Substitutions in a minibinder against a bacterial DUF2000 protein

The target is a bacterial DUF2000 domain-containing protein.

Target sequence: MLFDTKIALIIRDDLASWQKMNVAAFLASGIAASYPQSIGEPYEDASGNGYLRLIGQPILIYGADHAALARALDRALTRGVQPALYTEEMFSTTHDAANREVVRGVERENLNLVGLAIRAERKVIDKIVDKLKFHQ

Starting binder sequence: SRREELEKRAANTKKMLDIIKSQLDSGELSPFAQDFYYSYLDDVIKQLKDVLENEGMGEEEIRNLIEYAEALLKQHIEKYGQ

Backbone model:
């Protein structure tokens, strides 16, 4: 059985491991907030303790260089897919509103992308991530 | 180095293919696992073929991984459909 949609994250290859994990975590939260239908049921253990829900379908994670991230953004926007994004400058800001201002001040073609997250129909995702390789 | 990157990619791919094989052989996959393994196999075959066309090293190992992944994808399709 296949889900009707795919969720893909695209992470810049030259980040430190902690940066990659942090970017992926923030990007996944954007998908979860924008697509609540992707969220699974609550968890419960054998003792009756409840735990928070997670995204209930696979997340495919690709690595990319700067140029490939820029191309992926273009492909997503051209196809009407709204991505979550992360820029390198966001590692240097102090709070959420500052992140928003950093992005607002930059033209799309000049974004210093370190990550993207997308969700769409399977074939659309396949076109956006074409020629990318899974993150190692 | 380029060689080190290819060796790491091949090793990680082999590990994942071994996991997929073990789970395909052992019982029914959940819908989550069916979707993930199908998507992984379909995509990694394309990625490995691209590596084989563009790299002049590790050709035998890459061909072996492609054959392995293709056999697993065939097994997956036979058991669950596309």
């Amino acid at each position: 059985m296949l889900f009707d949609t795919k969720i893909a994250l695209i992470i810049r290859d030259d980040l430190a491991s902690w940066q990659k994990m942090n970017v992926a975590a923030f990007l996944a939260s954007g998908i979860a907030a924008s697509y609540p239908q992707s969220i699974g049921e609550p968890y419960e253990d054998a003792s009756g303790n409840g735990y928070l829900r997670l995204i209930g379908q696979p997340i495919l994670i690709y690595g990319a260089d700067h140029a490939a991230l820029a191309r992926a953004l273009d492909r997503a926007l051209t196809r009407g897919v709204q991505p979550a994004l992360y820029t390198e400058e966001m590692f240097s800001t102090t709070h959420d509103a500052a992140n928003r201002e950093v992005v607002r001040g930059v033209e799309r073609e000049n974004l210093n992308l370190v990550g993207l997250a997308i969700r769409a129909e399977r074939k659309v995702i396949d076109k956006i991530v074409d020629k990318l390789k899974f993150h190692q | 180095s380029r060689r080190e990157e290819l060796e790491k990619r091949a090793a990680n791919t082999k590990k994942m293919l071994d996991i997929i094989k073990s789970q395909l052989d052992s019982g029914e996959l959940s819908p989550f696992a069916q979707d993930f393994y199908y998507s992984y196999l379909d995509d990694v075959i394309k990625q490995l073929k691209d590596v084989l066309e563009n790299e002049g090293m590790g050709e035998e190992e890459i061909r072996n991984l492609i054959e392995y992944a293709e056999a697993l994808l065939k097994q997956h399709i036979e058991k669950y459909g596309q």

All structures and effects described here come from computational prediction, and none has been confirmed by experiment.

The first variant makes the substitution Q47N in the starting binder, which serves as the baseline. Q47, in the binder's second helix, lies against target K133 and F134 and hydrogen-bonds to the F134 backbone. The variant is predicted to bind far worse and is discarded. No reliable complex emerges, perhaps because asparagine, one methylene shorter, cannot reach that backbone.

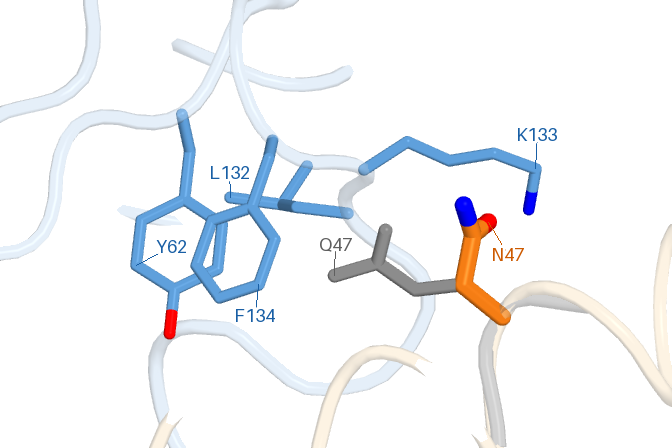
Q47N overlaid on the baseline pose near target L132, K133 and F134, with the old side chain gray, the new one orange and target residues blue. Dashes in these pictures mark polar contacts in a single prediction; the text goes by what most predictions agree on, which may be fewer bonds.

S39G removes a side chain on the same helix that touches target L60 and hydrogen-bonds to target R122. Predicted binding is greatly reduced, and the model cannot place the binder with confidence. Glycine lacks the hydroxyl and also destabilizes helices, so either effect could be responsible.

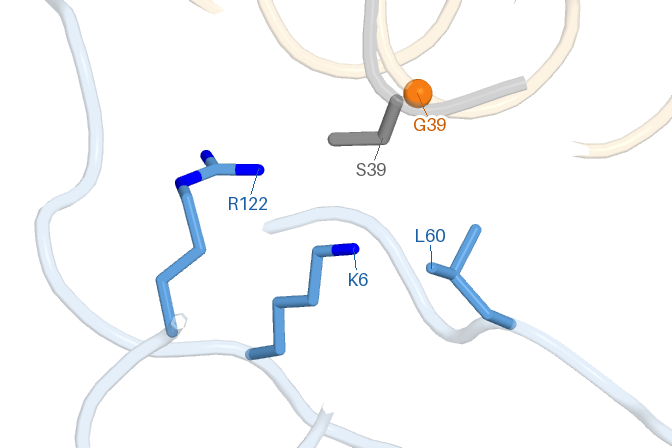
S39G with target K6, L60 and R122.

R9N/F32L/Q47L alters both helices. Binder R9, in the first, contacts target K133 and Q136 and hydrogen-bonds to the F134 backbone, which binder Q47 also engages. Binder F32 covers the target's G56, Q57 and P58 loop. This variant is predicted to bind much worse. N9 hydrogen-bonds to K133, but neither it nor L47 holds F134, and L32 loses G56. The missing backbone bonds may matter, although no single substitution can be blamed.

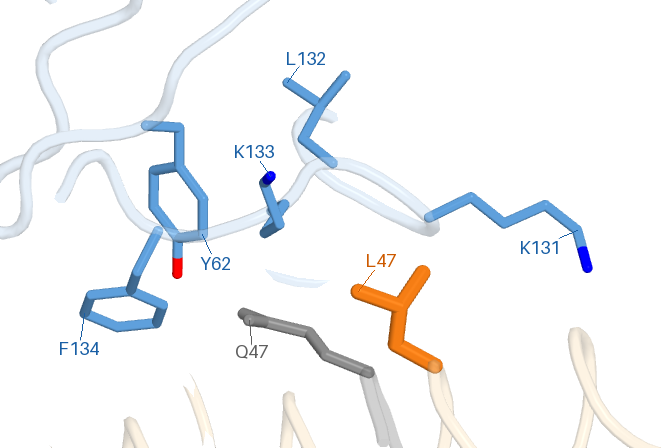
Q47L with target K131, L132, K133 and F134.

Y37F takes the hydroxyl from a second-helix residue that has no stable contact with the target. Predicted binding is improved, and this variant becomes the baseline. F37 also stays clear of the target, while binder P31 now meets target M1. A small adjustment in the binder's own packing is possible, but the contacts do not establish the cause.

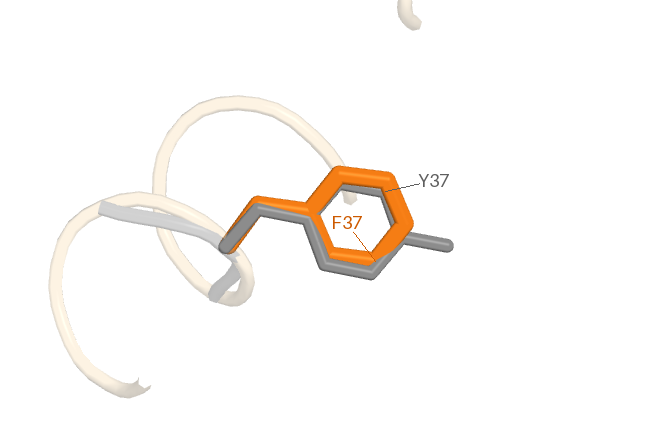
Y37F, with no target residue near enough to show.

A33M enlarges another second-helix residue that makes no lasting target contact. Predicted binding is essentially unchanged, so alanine is retained. Methionine finds no partner on the target either, which probably explains why the extra bulk makes little difference.

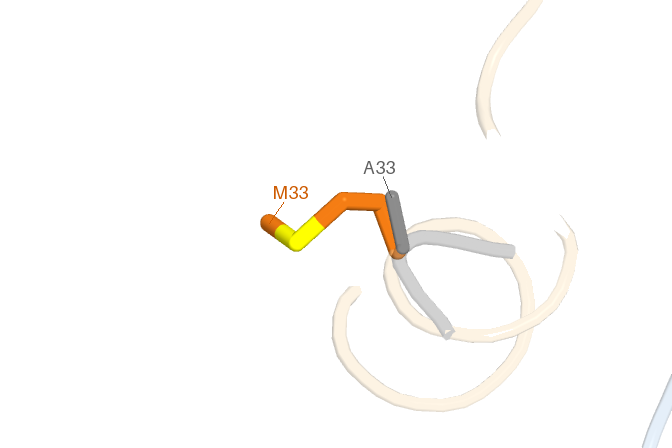
A33M, with no target residue within drawing distance.

R9L/F32V/D50S replaces the binder arginine beside target K133, F134 and Q136, the phenylalanine on the G56 to P58 loop, and an aspartate that forms salt bridges with target K131 and K133. Predicted binding falls sharply. L9 only grazes Q136, V32 exchanges G56 for target F3, and S50 loses the salt bridges. Binder V44 also leaves F134. The smaller side chains seem to loosen several parts of the interface together.

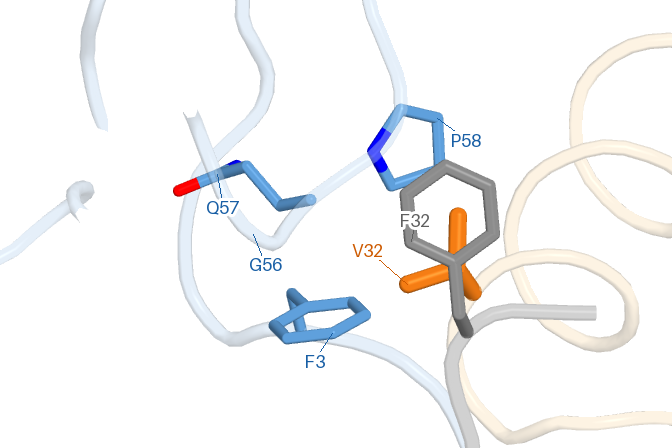
F32V with target F3, G56, Q57 and P58.

V44Y puts an aromatic ring where a small valine in the second helix rests against target F134. The variant is predicted to bind far worse. Y44 still touches F134, but binder R9 loses its bond to that residue's backbone and binder V51 parts from target K133. The tyrosine probably crowds the site and displaces its neighbours.

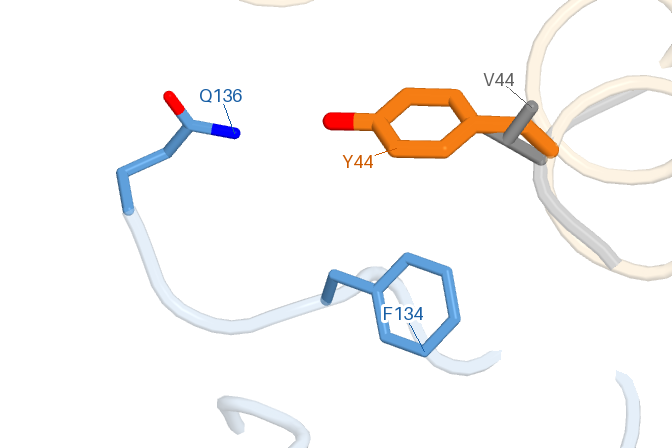
V44Y with target F134 and Q136.

Y38R changes the second-helix residue lying against target L2. Predicted binding is greatly reduced. Arginine keeps the L2 contact, yet farther along the helix V44 and Q47 no longer pack against target F134. A flexible, charged chain may support the leucine less well than a ring does, and its charge may be unwelcome near target R122.

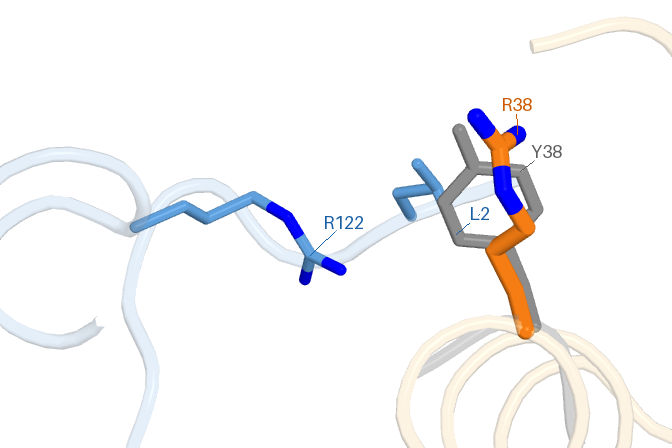
Y38R with target L2 and R122.

K8L/I19F/G58L places hydrophobic residues at two first-helix positions and in a binder loop. Of the original residues, only K8 contacts the target, at Q136. The variant is predicted to bind better and replaces the baseline. L8 merely brushes Q136, and neither F19 nor L58 engages the target. The gain may arise within the binder's fold, since the interface contacts do not account for it.

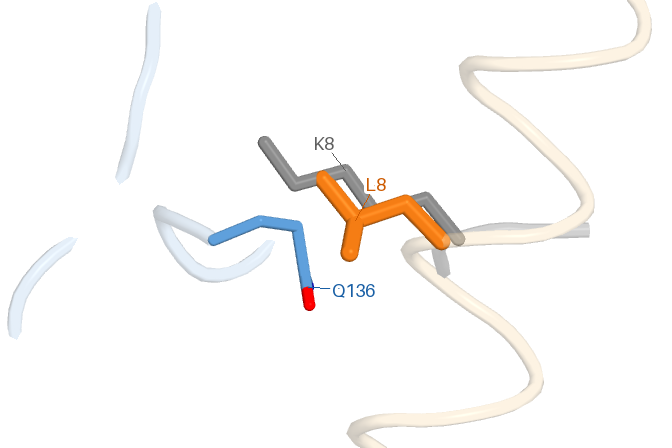
K8L with target Q136.

L6S/L8K/R9Y acts on the first helix, where L6 is clear of the target, L8 skims target Q136, and R9 contacts K133, Q136 and the F134 backbone. Predicted binding is improved, and all three substitutions enter the baseline. The restored K8 lies against Q136 again, and Y9 contacts K133 and Q136 without the backbone bond. Binder Q47 gains target L132, and E55 takes over the K133 salt bridge from D50. A tyrosine ring may suit the lysine's long chain without repelling its charge, although its contribution is not isolated.

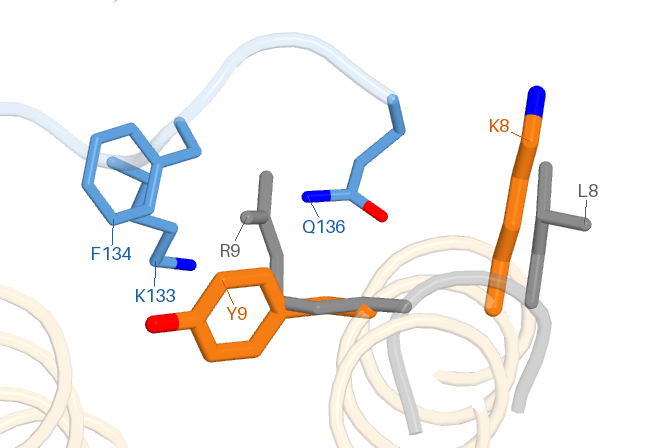
R9Y and L8K with target K133, F134 and Q136.

N12Q/F32E/V44E lengthens the binder asparagine that hydrogen-bonds to target Q136 and puts acids at the hydrophobic contacts with the G56 to P58 loop and F134. The variant is predicted to bind much worse, with no dependable binding arrangement. Burying carboxylates against nonpolar surfaces is a likely cost, and the effect of N12Q cannot be separated from it.

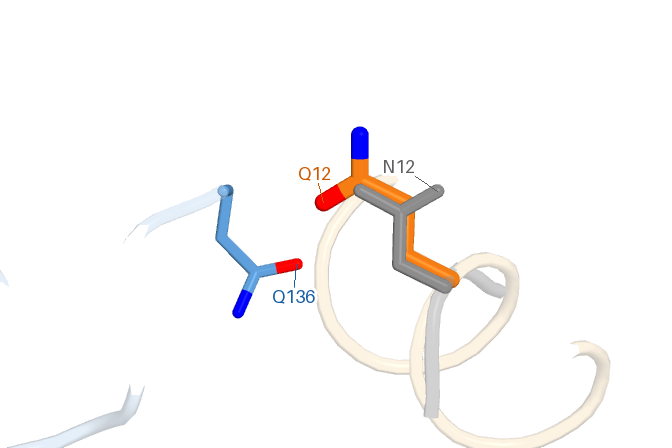
N12Q overlaid on the baseline pose near target Q136.

D35S/Y40W/K46E falls within the second helix. D35 contacts target L2, F3 and P58, hydrogen-bonds to the F3 backbone and forms a salt bridge with R122. Binder Y40 lies against target F134, and K46 is at the fringe of target D126. Predicted binding drops steeply. S35 still touches F3 and P58 but loses L2 and both polar interactions, while W40 keeps F134 and E46 makes no stable contact. Binder D50 also approaches the like-charged target D130. Losing the aspartate's polar anchoring is a plausible part of the explanation.

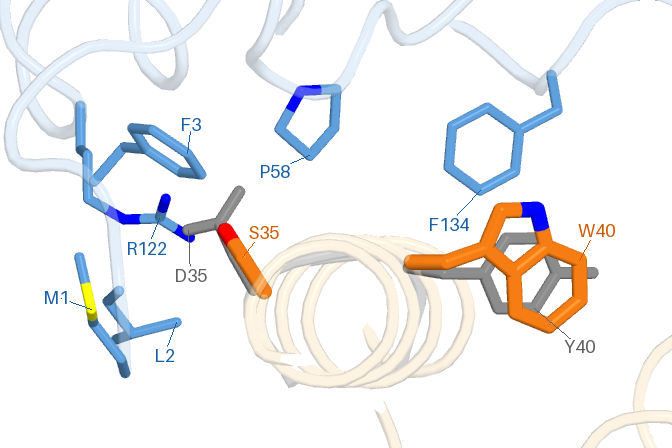
D35S and Y40W with target L2, F3, P58, R122 and F134.

Y38F/D42S/E55T changes the binder tyrosine on target L2, an aspartate close to the like-charged target D126, and the loop glutamate paired with target K133. Predicted binding is reduced. F38 leaves L2 and only grazes target R122, while S42 and T55 make no lasting contacts. Any relief of repulsion at D126 is apparently outweighed by the lost packing and salt bridge.

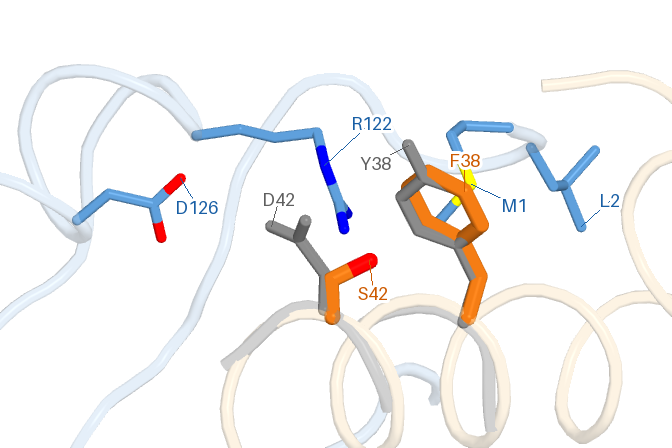
Y38F and D42S with target L2, R122 and D126.

F36N/D43Y/K46A replaces the binder ring covering target P58 and L60, the aspartate that hydrogen-bonds to target Y62 and touches F134, and the lysine bordering target D126. This variant is predicted to bind far worse, and its position on the target is uncertain. Asparagine probably covers the hydrophobic patch poorly, and tyrosine may be too bulky between Y62 and F134.

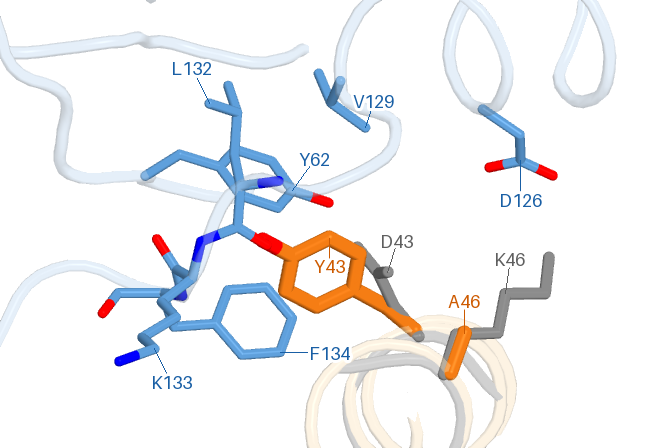
D43Y and K46A overlaid on the baseline pose near target Y62, D126 and F134.

P31T/D43E/Q82F lengthens that same aspartate and changes two binder residues with only glancing contacts, P31 at target M1 and the terminal Q82 at target L2. The variant is predicted to bind worse. T31 remains marginal, while F82 packs against M1 and L2. E43 keeps Y62 and F134 and gains a salt bridge with target K6, but it also approaches target D126. That repulsion, or the loss of proline at the start of the helix, may offset the added contacts.

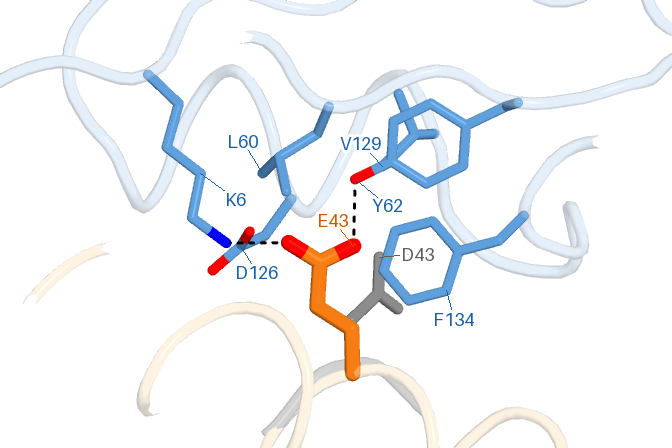
D43E with target K6, Y62, D126 and F134.

N12V/Y38K/D42S changes the binder's hydrogen-bonding partner for target Q136, its ring on target L2 and its acid near target D126. Predicted binding is greatly reduced, and no credible complex is obtained. Valine cannot form the side-chain hydrogen bond, and lysine brings a positive charge to position 38, as arginine did. Both could contribute.

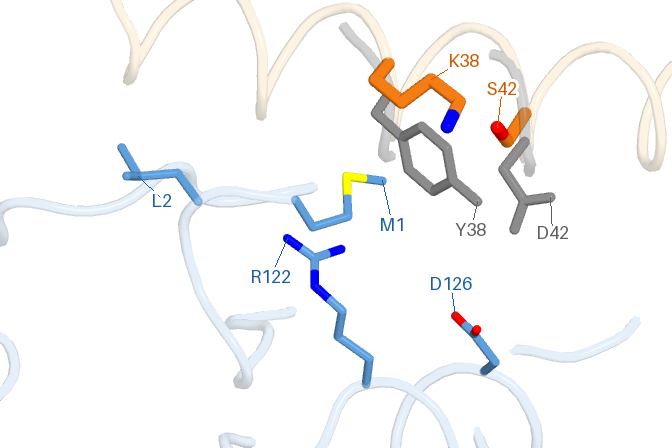
Y38K and D42S with target L2, R122 and D126.

F36L puts a smaller hydrophobic residue at the binder's contact with target P58 and L60. Predicted binding is reduced. Leucine reaches only P58, and binder Y40 now touches L60 instead. The broad phenyl ring appears to span this patch better than a branched chain can.

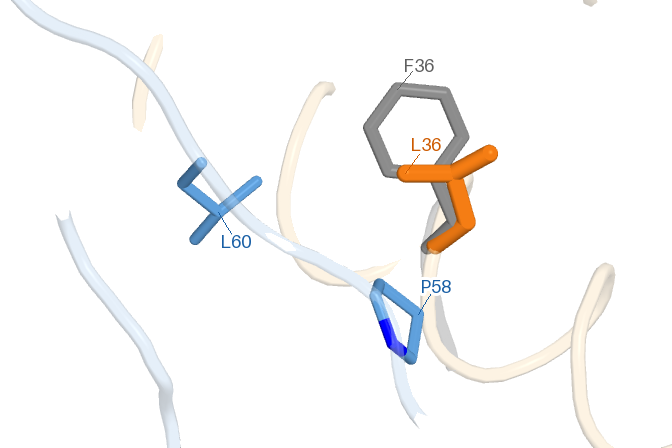
F36L with target P58 and L60.

P31K replaces the proline that opens the second helix and lightly touches target M1. Predicted binding stays about the same, and the baseline keeps proline. Lysine lies against target M1 and F3, but contacts from a flexible chain at the edge of the interface may be worth little.

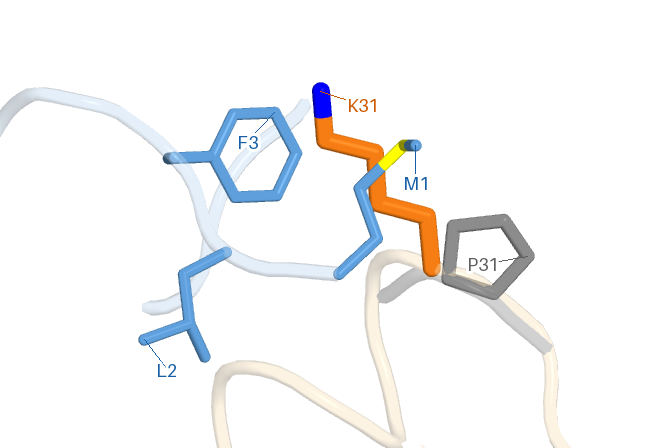
P31K with target M1, L2 and F3.

Y40M exchanges a binder ring resting on target F134 for a flexible hydrophobic chain. The variant is predicted to bind worse. M40 still touches F134, and binder M16 joins it there, but the methionines probably do not reproduce the fit of one aromatic ring against another.

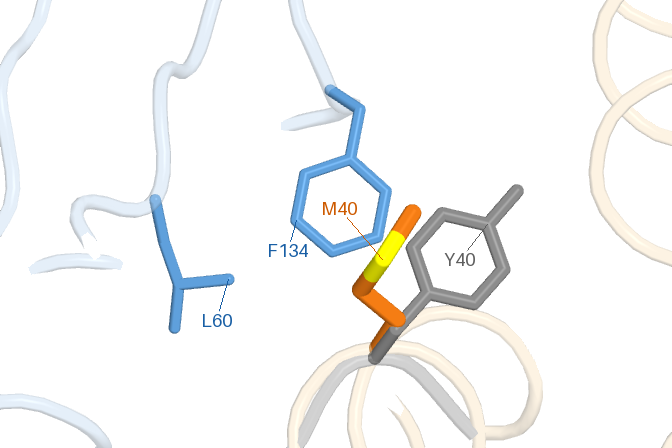
Y40M with target L60 and F134.

The best design is therefore the baseline established by L6S/L8K/R9Y. It differs from the starting binder by L6S/R9Y/I19F/Y37F/G58L, with position 8 returned to lysine. It is predicted to bind far better than the start, with a confidently modelled interface, although Y9 is the only one of its new residues that contacts the target.

Final binder sequence: SRREESEKYAANTKKMLDFIKSQLDSGELSPFAQDFFYSYLDDVIKQLKDVLENEGMLEEEIRNLIEYAEALLKQHIEKYGQ

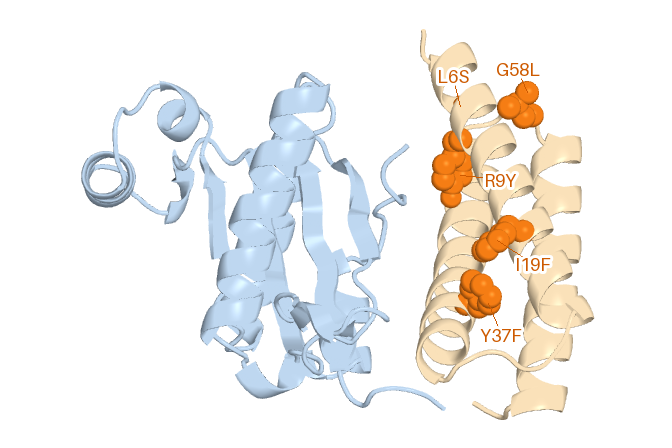
The final complex, with the target pale blue, the binder pale orange and side chains that differ from the start as orange spheres.

Against this target, the predictions favor a binder whose second helix carries most of the interface, with aromatic residues on the hydrophobic patches. These are binder F36 on target P58 and L60, Y38 on L2 and Y40 on F134, with the compact V44 also beside F134. Binder F32 on the G56 to P58 loop fits the pattern, though it is changed only in combinations.

The predictions also favor polar side chains of the right length. The clearest cases are binder S39 at target R122 and Q47 at the F134 backbone. Combined variants give weaker support for binder D35 at the F3 backbone and R122, D43 at Y62, and N12 at Q136. Around the target's C terminus, the best design places K8 against Q136, Y9 against K133 and Q136, and the acids D50 and E55 opposite K131 and K133.

The changes to avoid, on these predictions, are glycine at binder position 39, a shorter amide at 47, a bulky ring at 44, a positive charge at 38, and loss of the rings at 36 and 40. Extra contacts at the rim do not by themselves improve predicted binding, whereas positions away from the target can, so the binder's own fold deserves attention too.